User: A tyrosine on a β-strand, with several light-chain residues gathered around it, marks the site on this PqqD family protein from Knoellia sinensis. What does an antibody Fv need in order to bind there?

Target: MMFRVPDSVAYDVIEADSDHGIGSQAGAAETVYLLSLPDGVPLVLSGMGAILWLLAAEGVTDVASAVASATGESVGSIEPLIRDYLESLVADGLLEHRPV

Starting design: VH: QVQLVQSGAEVKKPGASVKLSCKASGFTFTNSIISWVRQAPGQGLEWMGEIFVDDGNTNYAQKFQGRVTITADTSTSTAYMELSSLRSEDTAVYYCAREEIKGTKPGFYMYIPGFDSWGQGTLVTVSS VL: DIQMTQSPSSLSASVGDKVTITCHASQGVMKALAWYQQKPGKAPKPLIYAASRLQSGVPSRFSGGGSGADYTLTISSLQPEDFATYYCQQGYDIPYTFGQGTKVEIK

Here is the predicted structure of the unmutated complex.
Amino acid sequence: MMFRVPDSVAYDVIEADSDHGIGSQAGAAETVYLLSLPDGVPLVLSGMGAILWLLAAEGVTDVASAVASATGESVGSIEPLIRDYLESLVADGLLEHRPV
Amino acid sequence: QVQLVQSGAEVKKPGASVKLSCKASGFTFTNSIISWVRQAPGQGLEWMGEIFVDDGNTNYAQKFQGRVTITADTSTSTAYMELSSLRSEDTAVYYCAREEIKGTKPGFYMYIPGFDSWGQGTLVTVSS
Amino acid sequence: DIQMTQSPSSLSASVGDKVTITCHASQGVMKALAWYQQKPGKAPKPLIYAASRLQSGVPSRFSGGGSGADYTLTISSLQPEDFATYYCQQGYDIPYTFGQGTKVEIK
């Protein structure tokens, strides 16, 4: 399952600034701002949602396998959640399917 | 109807702490980001920090880092902000404000930026 | 931090006038830009989100526009209930920051 960023989607990645949150250890390392052109509203992804979009946007061949390898989770346990999330982003026009 | 109802006015001495509350109703509390924003008399608005209610994740403005703690109690649908080591320049009206999380899955935060609901404000006066 | 500068700081206008307030961010904010109305002794009231989208219940005489670093709030025909202070706010990067405010007075 492979994805790419549609040409109509502008995005920016804002790295979490560790100096901002010295008293907080929770939260996303990165935040993703998405804007569908020409008339979309800004949409913010953070937490796991940002990580999954970034992996998909980079063209990772199998996002669920990549996450499973990084976290030690079984692919079978996380794949349905990741698939449903990424397909919801496709339905919203924030990702598109890419021919293998 | 979305509502944020804040605790009553406080008078404090320099060096003390204050803990304010913000009770939510009319929406799913765990589908929100609650921010605290203050306004000194005759001044503009200053964002202090936020909490992602679902997992308790917080971000604070650097200016308040080390003095501010934002928490949430999902059993009472109430957010809290505690500010310590109070000084006279901390005299302000403190607001809680909400951003709605649009996602359907825990930890997969998706939202449109901007505060769509504000509490009525709580005056904190710091004087000797 | 992203600095938000509003112009003008204050203005006086007559009922029925068109009023335009500008908001300049020190960097682009990708339309993560909101406008609030605040009357004395009251909490801010949301007017505009996403630069141009009207909050529910806000009269259609209010509109927003802009992109990148430069945004506007327009009141097409000023009404007596519109005297207030108006704030822009960027929701792009923490700390979220507000403009210094524009006080609108009715002649």
């Amino acid at each position: 399952m492979m994805f790419r960023v549609p040409d109509s989607v502008a995005y920016d990645v804002i790295e979490a600034d560790s100096d901002h949150g010295i008293g907080s250890q929770a939260g996303a390392a990165e935040t993703v701002y998405l804007l569908s052109l020409p008339d979309g509203v800004p949409l913010v992804l953070s937490g796991m949602g940002a990580i999954l979009w970034l992996l998909a946007a980079e063209g990772v061949t199998d996002v669920a396998s990549a996450v499973a390898s990084a976290t030690g989770e079984s692919v079978g346990s996380i794949e349905p959640l990741i698939r449903d999330y990424l397909e919801s982003l496709v339905a919203d026009g924030l990702l598109e399917h890419r021919p293998v | 109807q979305v509502q944020l109802v804040q605790s009553g006015a406080e008078v404090k001495k320099p060096g003390a702490s204050v803990k304010l509350s913000c009770k939510a109703s009319g929406f799913t509390f765990t589908n929100s980001i609650i921010s605290w924003v203050r306004q000194a008399p005759g001044q503009g608005l200053e964002w202090m920090g936020e909490i992602f209610v679902d997992d308790g994740n917080t971000n604070y403005a650097q200016k308040f880092q080390g003095r501010v703690t934002i928490t949430a109690d999902t059993s009472t649908s109430t957010a809290y902000m505690e500010l310590s080591s109070l000084r006279s320049e901390d005299t302000a009206v403190y607001y809680c404000a909400r951003e709605e999380i649009k996602g359907t899955k825990p930890g997969f935060y998706m939202y449109i930026p901007g505060f769509d609901s504000w509490g009525q404000g709580t005056l904190v006066t710091v004087s000797s | 931090d992203i600095q938000m500068t509003q112009s003008p700081s204050s203005l006086s206008a007559s009922v029925g006038d068109k009023v335009t307030i500008t908001c300049h961010a020190s960097q682009g904010v990708m339309k993560a830009l909101a406008w609030y109305q605040q009357k004395p002794g009251k909490a801010p009231k949301p007017l505009i989100y996403a630069a141009s989208r009207l909050q529910s219940g806000v009269p259609s005489r209010f509109s927003g526009g802009g992109s990148g670093a430069d945004y506007t709030l327009t009141i097409s025909s000023l009404q007596p209930e519109d005297f207030a202070t108006y704030y822009c706010q960027q929701g792009y990067d923490i700390p979220y920051t507000f403009g210094q405010g524009t006080k609108v007075e009715i002649k």

Model: In the starting model, CDR-H3 runs along target residues Val41 to Met48, hydrogen bonding backbone to backbone, while the light chain meets that tyrosine, Tyr33. All structures and outcomes here come from computation, not from an assay. H: and L: mark the binder's heavy and light chains, and unprefixed residues belong to the target. Numbering is sequential along each chain.

User: Take H:Y109F + H:Y111T + L:Y92R. H:Tyr109 and H:Tyr111 rest against Ser46 and Val44 respectively, pairing with their backbones. L:Tyr92 hydrogen bonds to Asp12 and covers Ile14 and Tyr33. What happens to binding?

Model: Decline, by prediction. The backbone bonds survive and L:Arg92 forms a salt bridge with Asp12, but the packing against Ile14 and Val44 disappears. A charge pair apparently cannot make up for the lost nonpolar contact.

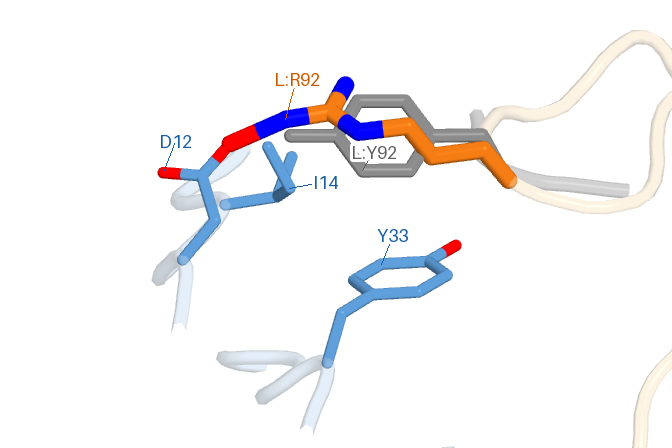
L:Y92R beside Asp12, Ile14 and Tyr33, with the old side chain gray, the new one orange and target residues blue. Only one of the repeated predictions is pictured each time, with dashes for its possible hydrogen bonds; the text goes by what most predictions agree on, which may be fewer bonds.

User: H:Gly107 bonds to the Met48 backbone, H:Phe108 nestles among Met48, Leu52 and Tyr85, and H:Ile112 touches Val41. Is H:G107V + H:F108I + H:I112V worth pursuing?

Model: Not for binding, which is predicted to stay about the same. H:Ile108 keeps only Tyr85 and H:Val112 merely grazes the target, but H:Val107 adds packing against Met48, which may compensate.

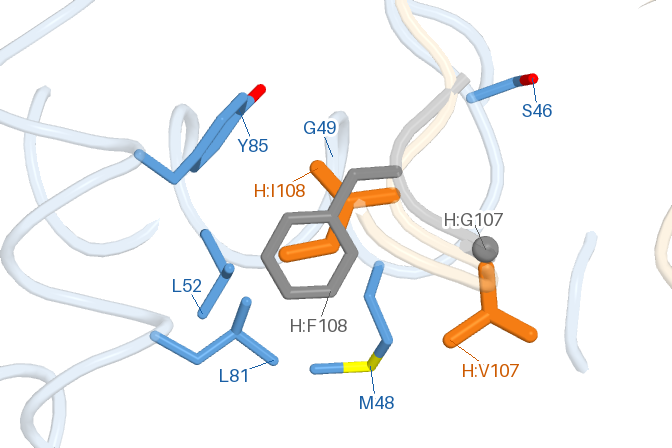
H:F108I and H:G107V near target residues including Met48, Leu52 and Tyr85.

User: Is H:I112R + H:P113I + L:G91E likely to strengthen binding? H:Ile112 meets Val41, H:Pro113 lies against Pro42 and Val44, and the L:Gly91 backbone bonds to Tyr33.

Model: No, it is expected to weaken it. The pose shifts: H:Arg112 reaches Tyr33, Pro42 and Val44, H:Ile113 holds no lasting contact, and H:Phe108 leaves Met48 and Leu52. Losing the rigid proline may let the loop slip along the strand.

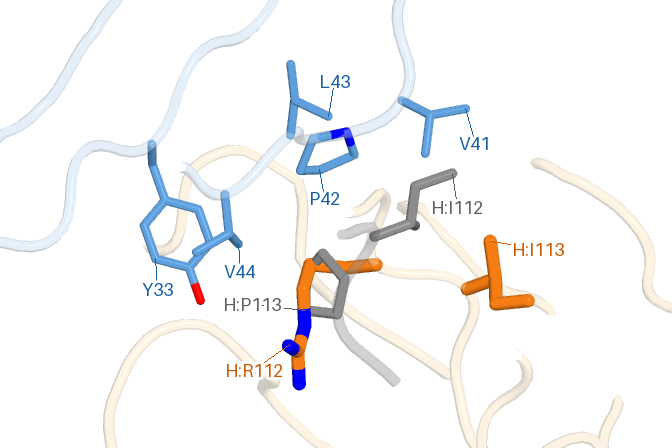
H:I112R and H:P113I with the target's Tyr33 and Val41 through Val44.

User: In CDR-H2, H:Phe52 only brushes Ser46, while H:Gly114 in CDR-H3 has no stable contact. Which direction does binding move with H:F52Y + H:G114S?

Model: Sharply downward, in the prediction. The complex has no reliable arrangement, so there are no contacts to interpret. Glycine might allow a loop shape that serine resists, but this variant cannot separate the mutations.

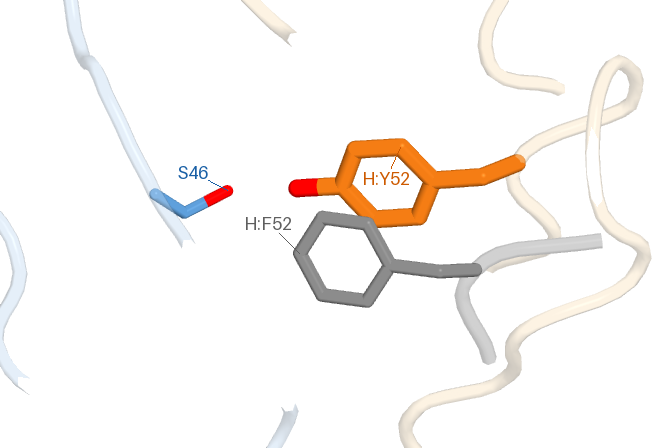
H:F52Y with the target's Ser46.

User: Characterise the effect of H:N57G + H:E99D. Neither H:Asn57 in CDR-H2 nor H:Glu99 in CDR-H3 consistently touches the target.

Model: Neutral: modelled binding is essentially unaltered. H:Gly57 skims Ser24 and Gly27. The light chain gains contact with Leu35 and Gly21 but loses the bond from L:Gly91 to Tyr33, perhaps an even trade. The starting sequence remains the best design so far.

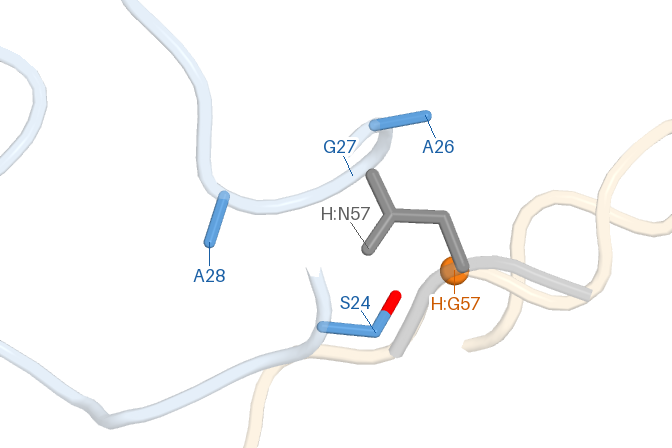
H:N57G near the target's Ser24, Ala26, Gly27 and Ala28.

User: H:F52Y + L:G91L changes the ring brushing Ser46 and the CDR-L3 glycine bonded to Tyr33. What is the consequence?

Model: Improvement, as computed, and both mutations carry forward. H:Tyr52 hydrogen bonds to Ser46, L:Leu91 keeps the backbone bond, and L:Ala32 settles against Tyr33, though L:Arg53 loses its bond to Asp39. The new hydroxyl, a better seating of the light chain, or both may help. This also casts suspicion on H:G114S in the earlier pairing.

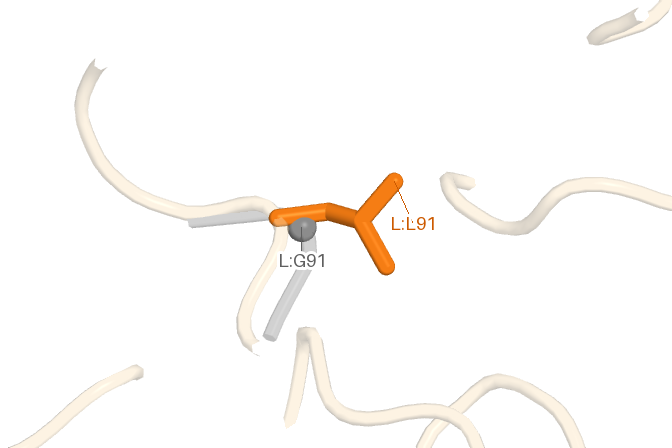
L:G91L, with no target residue near enough to draw.

User: With H:Tyr52 now bonded to Ser46 and the L:Leu91 backbone to Tyr33, is H:Y52H + L:L91F worth pursuing?

Model: No, it is predicted to bind far worse. H:His52 hardly reaches Ser46, while L:Phe91 retains the backbone bond. The lost hydrogen bond may contribute, and a bulkier L:Phe91 could crowd neighbouring loops, although the target contacts do not show that.

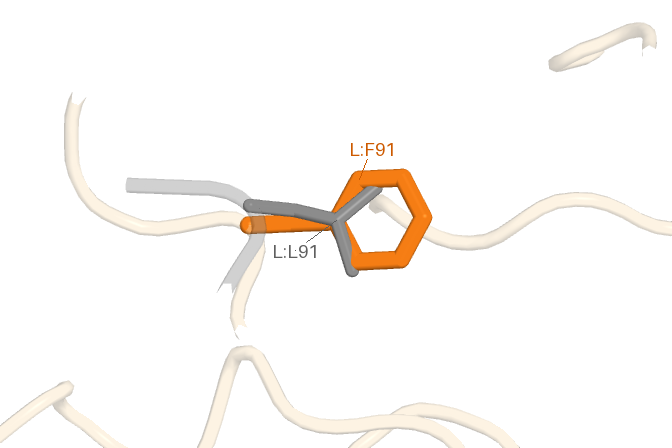
L:L91F, with no target residue within drawing range.

User: H:Glu99 has no regular partner, H:Lys105 leans on Leu81, and L:Leu91 bonds to Tyr33. Is H:E99A + H:K105I + L:L91G likely to strengthen binding?

Model: No, the prediction is much weaker binding. H:Ala99 remains unengaged and H:Ile105 moves onto Asp84 and Tyr85. With glycine restored, L:Ala32 leaves Tyr33 and L:Arg53 regains Asp39. That reversal suggests L:Leu91 helps position the light chain, though the other mutations may share the blame.

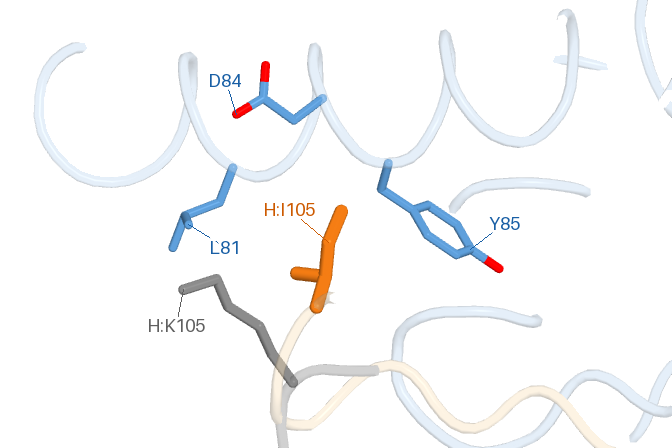
H:K105I beside the target's Leu81, Asp84 and Tyr85.

User: H:Tyr52 and H:Tyr109 both hydrogen bond to Ser46, the latter through its backbone. Which way does binding go with H:Y52G + H:Y109L?

Model: Downward, in the model. H:Leu109 still holds Ser46, but H:Gly52 loses touch with it, and the bond from H:Gly107 to Met48 disappears. Removing both rings plausibly loosens the support around this end of the strand.

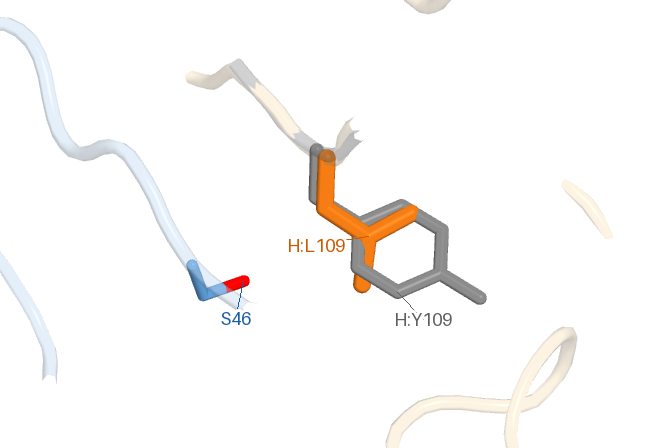
H:Y109L next to the target's Ser46.

User: Neither H:Gly103 in CDR-H3 nor L:Ile94 in CDR-L3 makes lasting contact with the target. How would you characterise H:G103I + L:I94P?

Model: Favourable: predicted binding improves, making this the best design so far. H:Ile103 has no stable contact either, and L:Pro94 just grazes Ile14, so the contacts do not explain the gain. Trading away glycine and introducing proline both restrict a backbone, which might steady the loops.

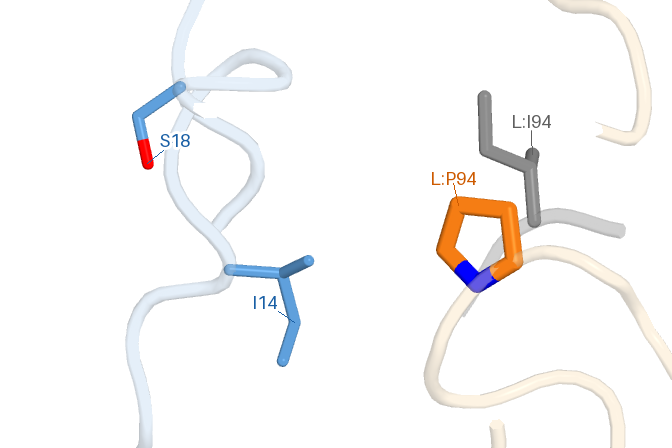
L:I94P near the target's Ile14 and Ser18.

User: H:Ile112 rests on Val41, and L:Tyr92 engages Asp12, Ile14 and Tyr33. Give me a word for the effect of H:I112L + L:Y92M.

Model: Decline, and the predicted drop is large. H:Leu112 switches to Leu43, while L:Met92 keeps only Tyr33. A flexible methionine probably covers this strand surface less well than a flat ring, though leaving Val41 may also cost something.

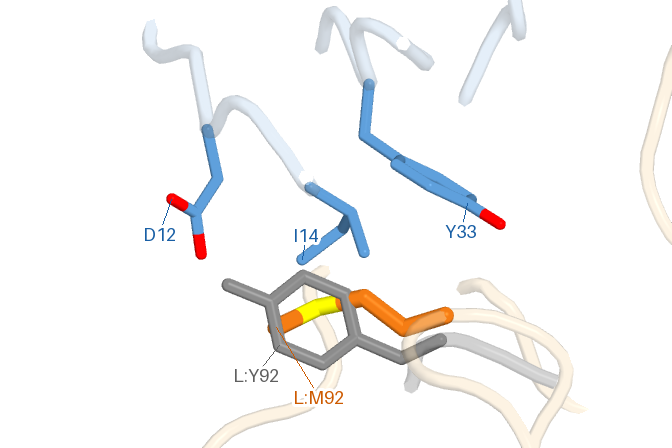
L:Y92M with the target's Asp12, Ile14 and Tyr33.

User: Is H:E99T + H:K105G + L:Y92F worth pursuing? H:Glu99 lacks a steady partner, H:Lys105 touches Leu81, and L:Tyr92 hydrogen bonds to Asp12 while covering Ile14 and Tyr33.

Model: Yes, it is predicted to bind better and becomes the best design so far. L:Phe92 gives up the Asp12 bond but keeps the ring's packing. H:Thr99 and H:Gly105 make no firm contact, yet H:Pro106 takes over Leu81 and H:Gly107 adds a backbone bond to Gly49. The gain may come from CDR-H3 fitting more closely against the helices, though no mutation is isolated.

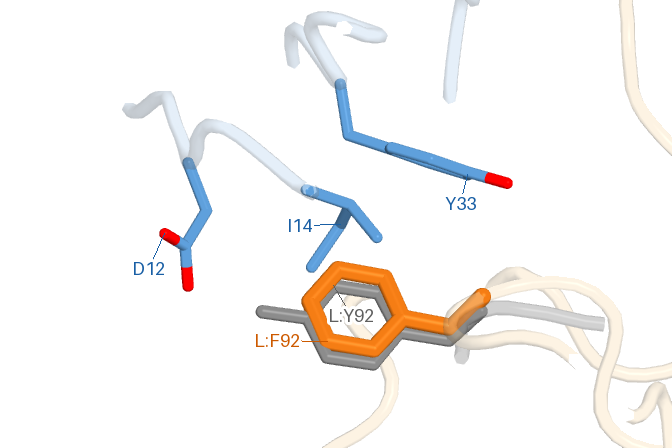
L:Y92F beside the target's Asp12, Ile14 and Tyr33.

User: H:Gly107 now bonds to Met48 and Gly49, and H:Tyr109 lies over Ser46 and Gly47. Is H:G107Y + H:Y109H likely to strengthen binding?

Model: No, modelled binding weakens. H:His109 adds a hydrogen bond to Ser46 but leaves Gly47, and H:Tyr107 loses the Gly49 bond. A close fit at the start of this helix seems to matter more than the extra polar contact.

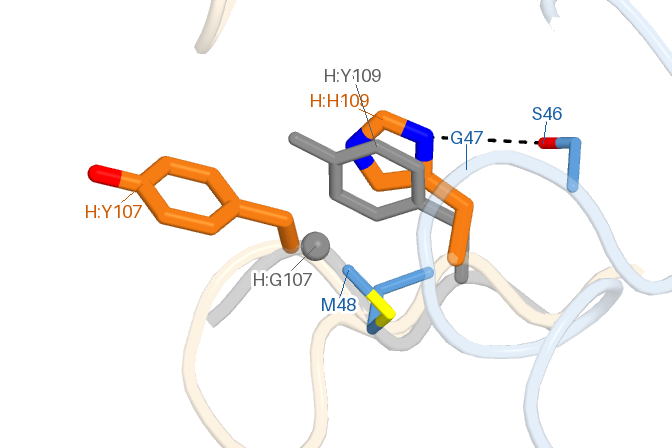
H:Y109H and H:G107Y with the target's Ser46, Gly47 and Met48.

User: H:Tyr52 touches and bonds to Ser46, while L:Phe92 spans Asp12, Ile14 and Tyr33. Where does binding move with H:Y52F + L:F92Y?

Model: Nowhere; the prediction stays roughly flat, so neither mutation is kept. H:Phe52 still rests on Ser46 without the hydrogen bond, and L:Tyr92 regains its bond to Asp12. Either the changes cancel, or the rings matter more than their hydroxyls.

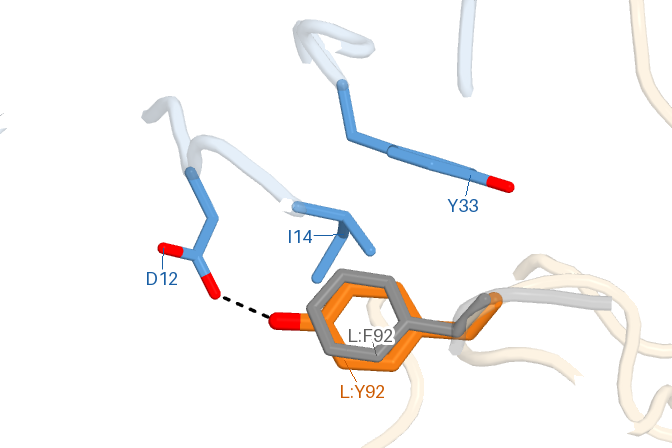
L:F92Y among the target's Asp12, Ile14 and Tyr33.

User: Characterise H:D54N + H:Y109D. H:Asp54 in CDR-H2 has no consistent contact, and H:Tyr109 covers Ser46 and Gly47.

Model: Unfavourable: computed binding suffers badly. H:Asn54 stays unengaged, H:Asp109 keeps only its backbone bond, and H:Tyr52 loses Ser46 as well. A short, charged side chain is probably a poor substitute for a ring lying over the target's backbone.

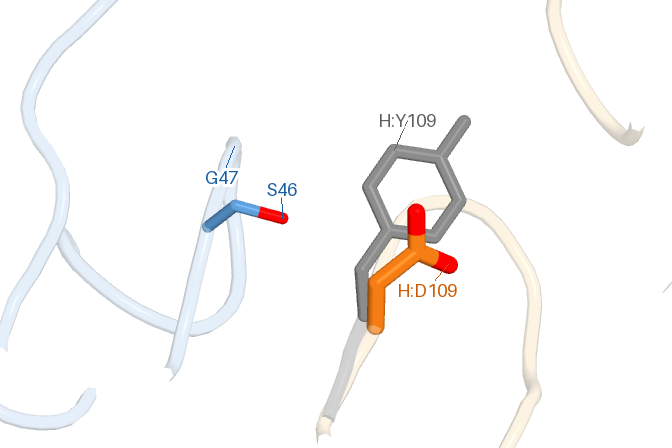
H:Y109D beside the target's Ser46 and Gly47.

User: Which design is best overall?

Model: The one carrying H:F52Y + H:E99T + H:G103I + H:K105G + L:G91L + L:Y92F + L:I94P. It is predicted to bind far better than the start, with a confidently modelled interface.

Final design: VH: QVQLVQSGAEVKKPGASVKLSCKASGFTFTNSIISWVRQAPGQGLEWMGEIYVDDGNTNYAQKFQGRVTITADTSTSTAYMELSSLRSEDTAVYYCARTEIKITGPGFYMYIPGFDSWGQGTLVTVSS VL: DIQMTQSPSSLSASVGDKVTITCHASQGVMKALAWYQQKPGKAPKPLIYAASRLQSGVPSRFSGGGSGADYTLTISSLQPEDFATYYCQQLFDPPYTFGQGTKVEIK

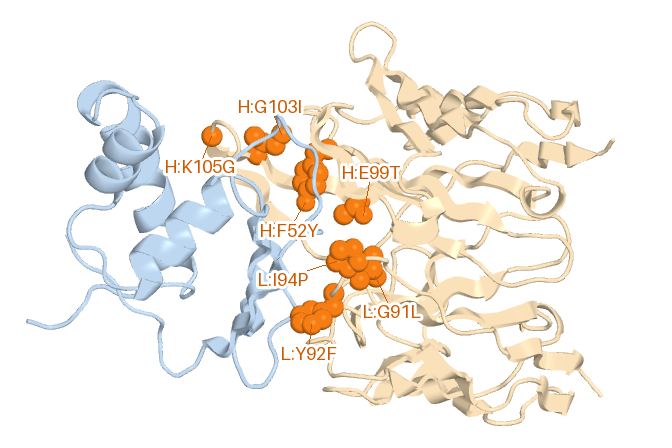
The whole final complex, with the target pale blue, the binder pale orange and side chains that differ from the start as orange spheres.

User: So what does this target want from a binder?

Model: The predictions favour a CDR-H3 that pairs with the target's backbone: H:Tyr111 with Val44, H:Tyr109 with Ser46, and H:Gly107 with Met48 and Gly49. Nonpolar side chains flank that pairing, with H:Phe108 against the helices and H:Met110, H:Ile112 and H:Pro113 along Val41 to Leu45. They also favour tyrosine or phenylalanine at H:52 beside Ser46 and at L:92 across Asp12, Ile14 and Tyr33, plus leucine at L:91, apparently for positioning.

They argue against giving up those rings, replacing H:Tyr109, disturbing H:Pro113 or H:Gly114, or adding charge where side chains pack against the target. Because the mutations come in groups, each preference is an inference, but the predictions generally favour preserving backbone pairing and broad packing over gaining a salt bridge or side-chain hydrogen bond.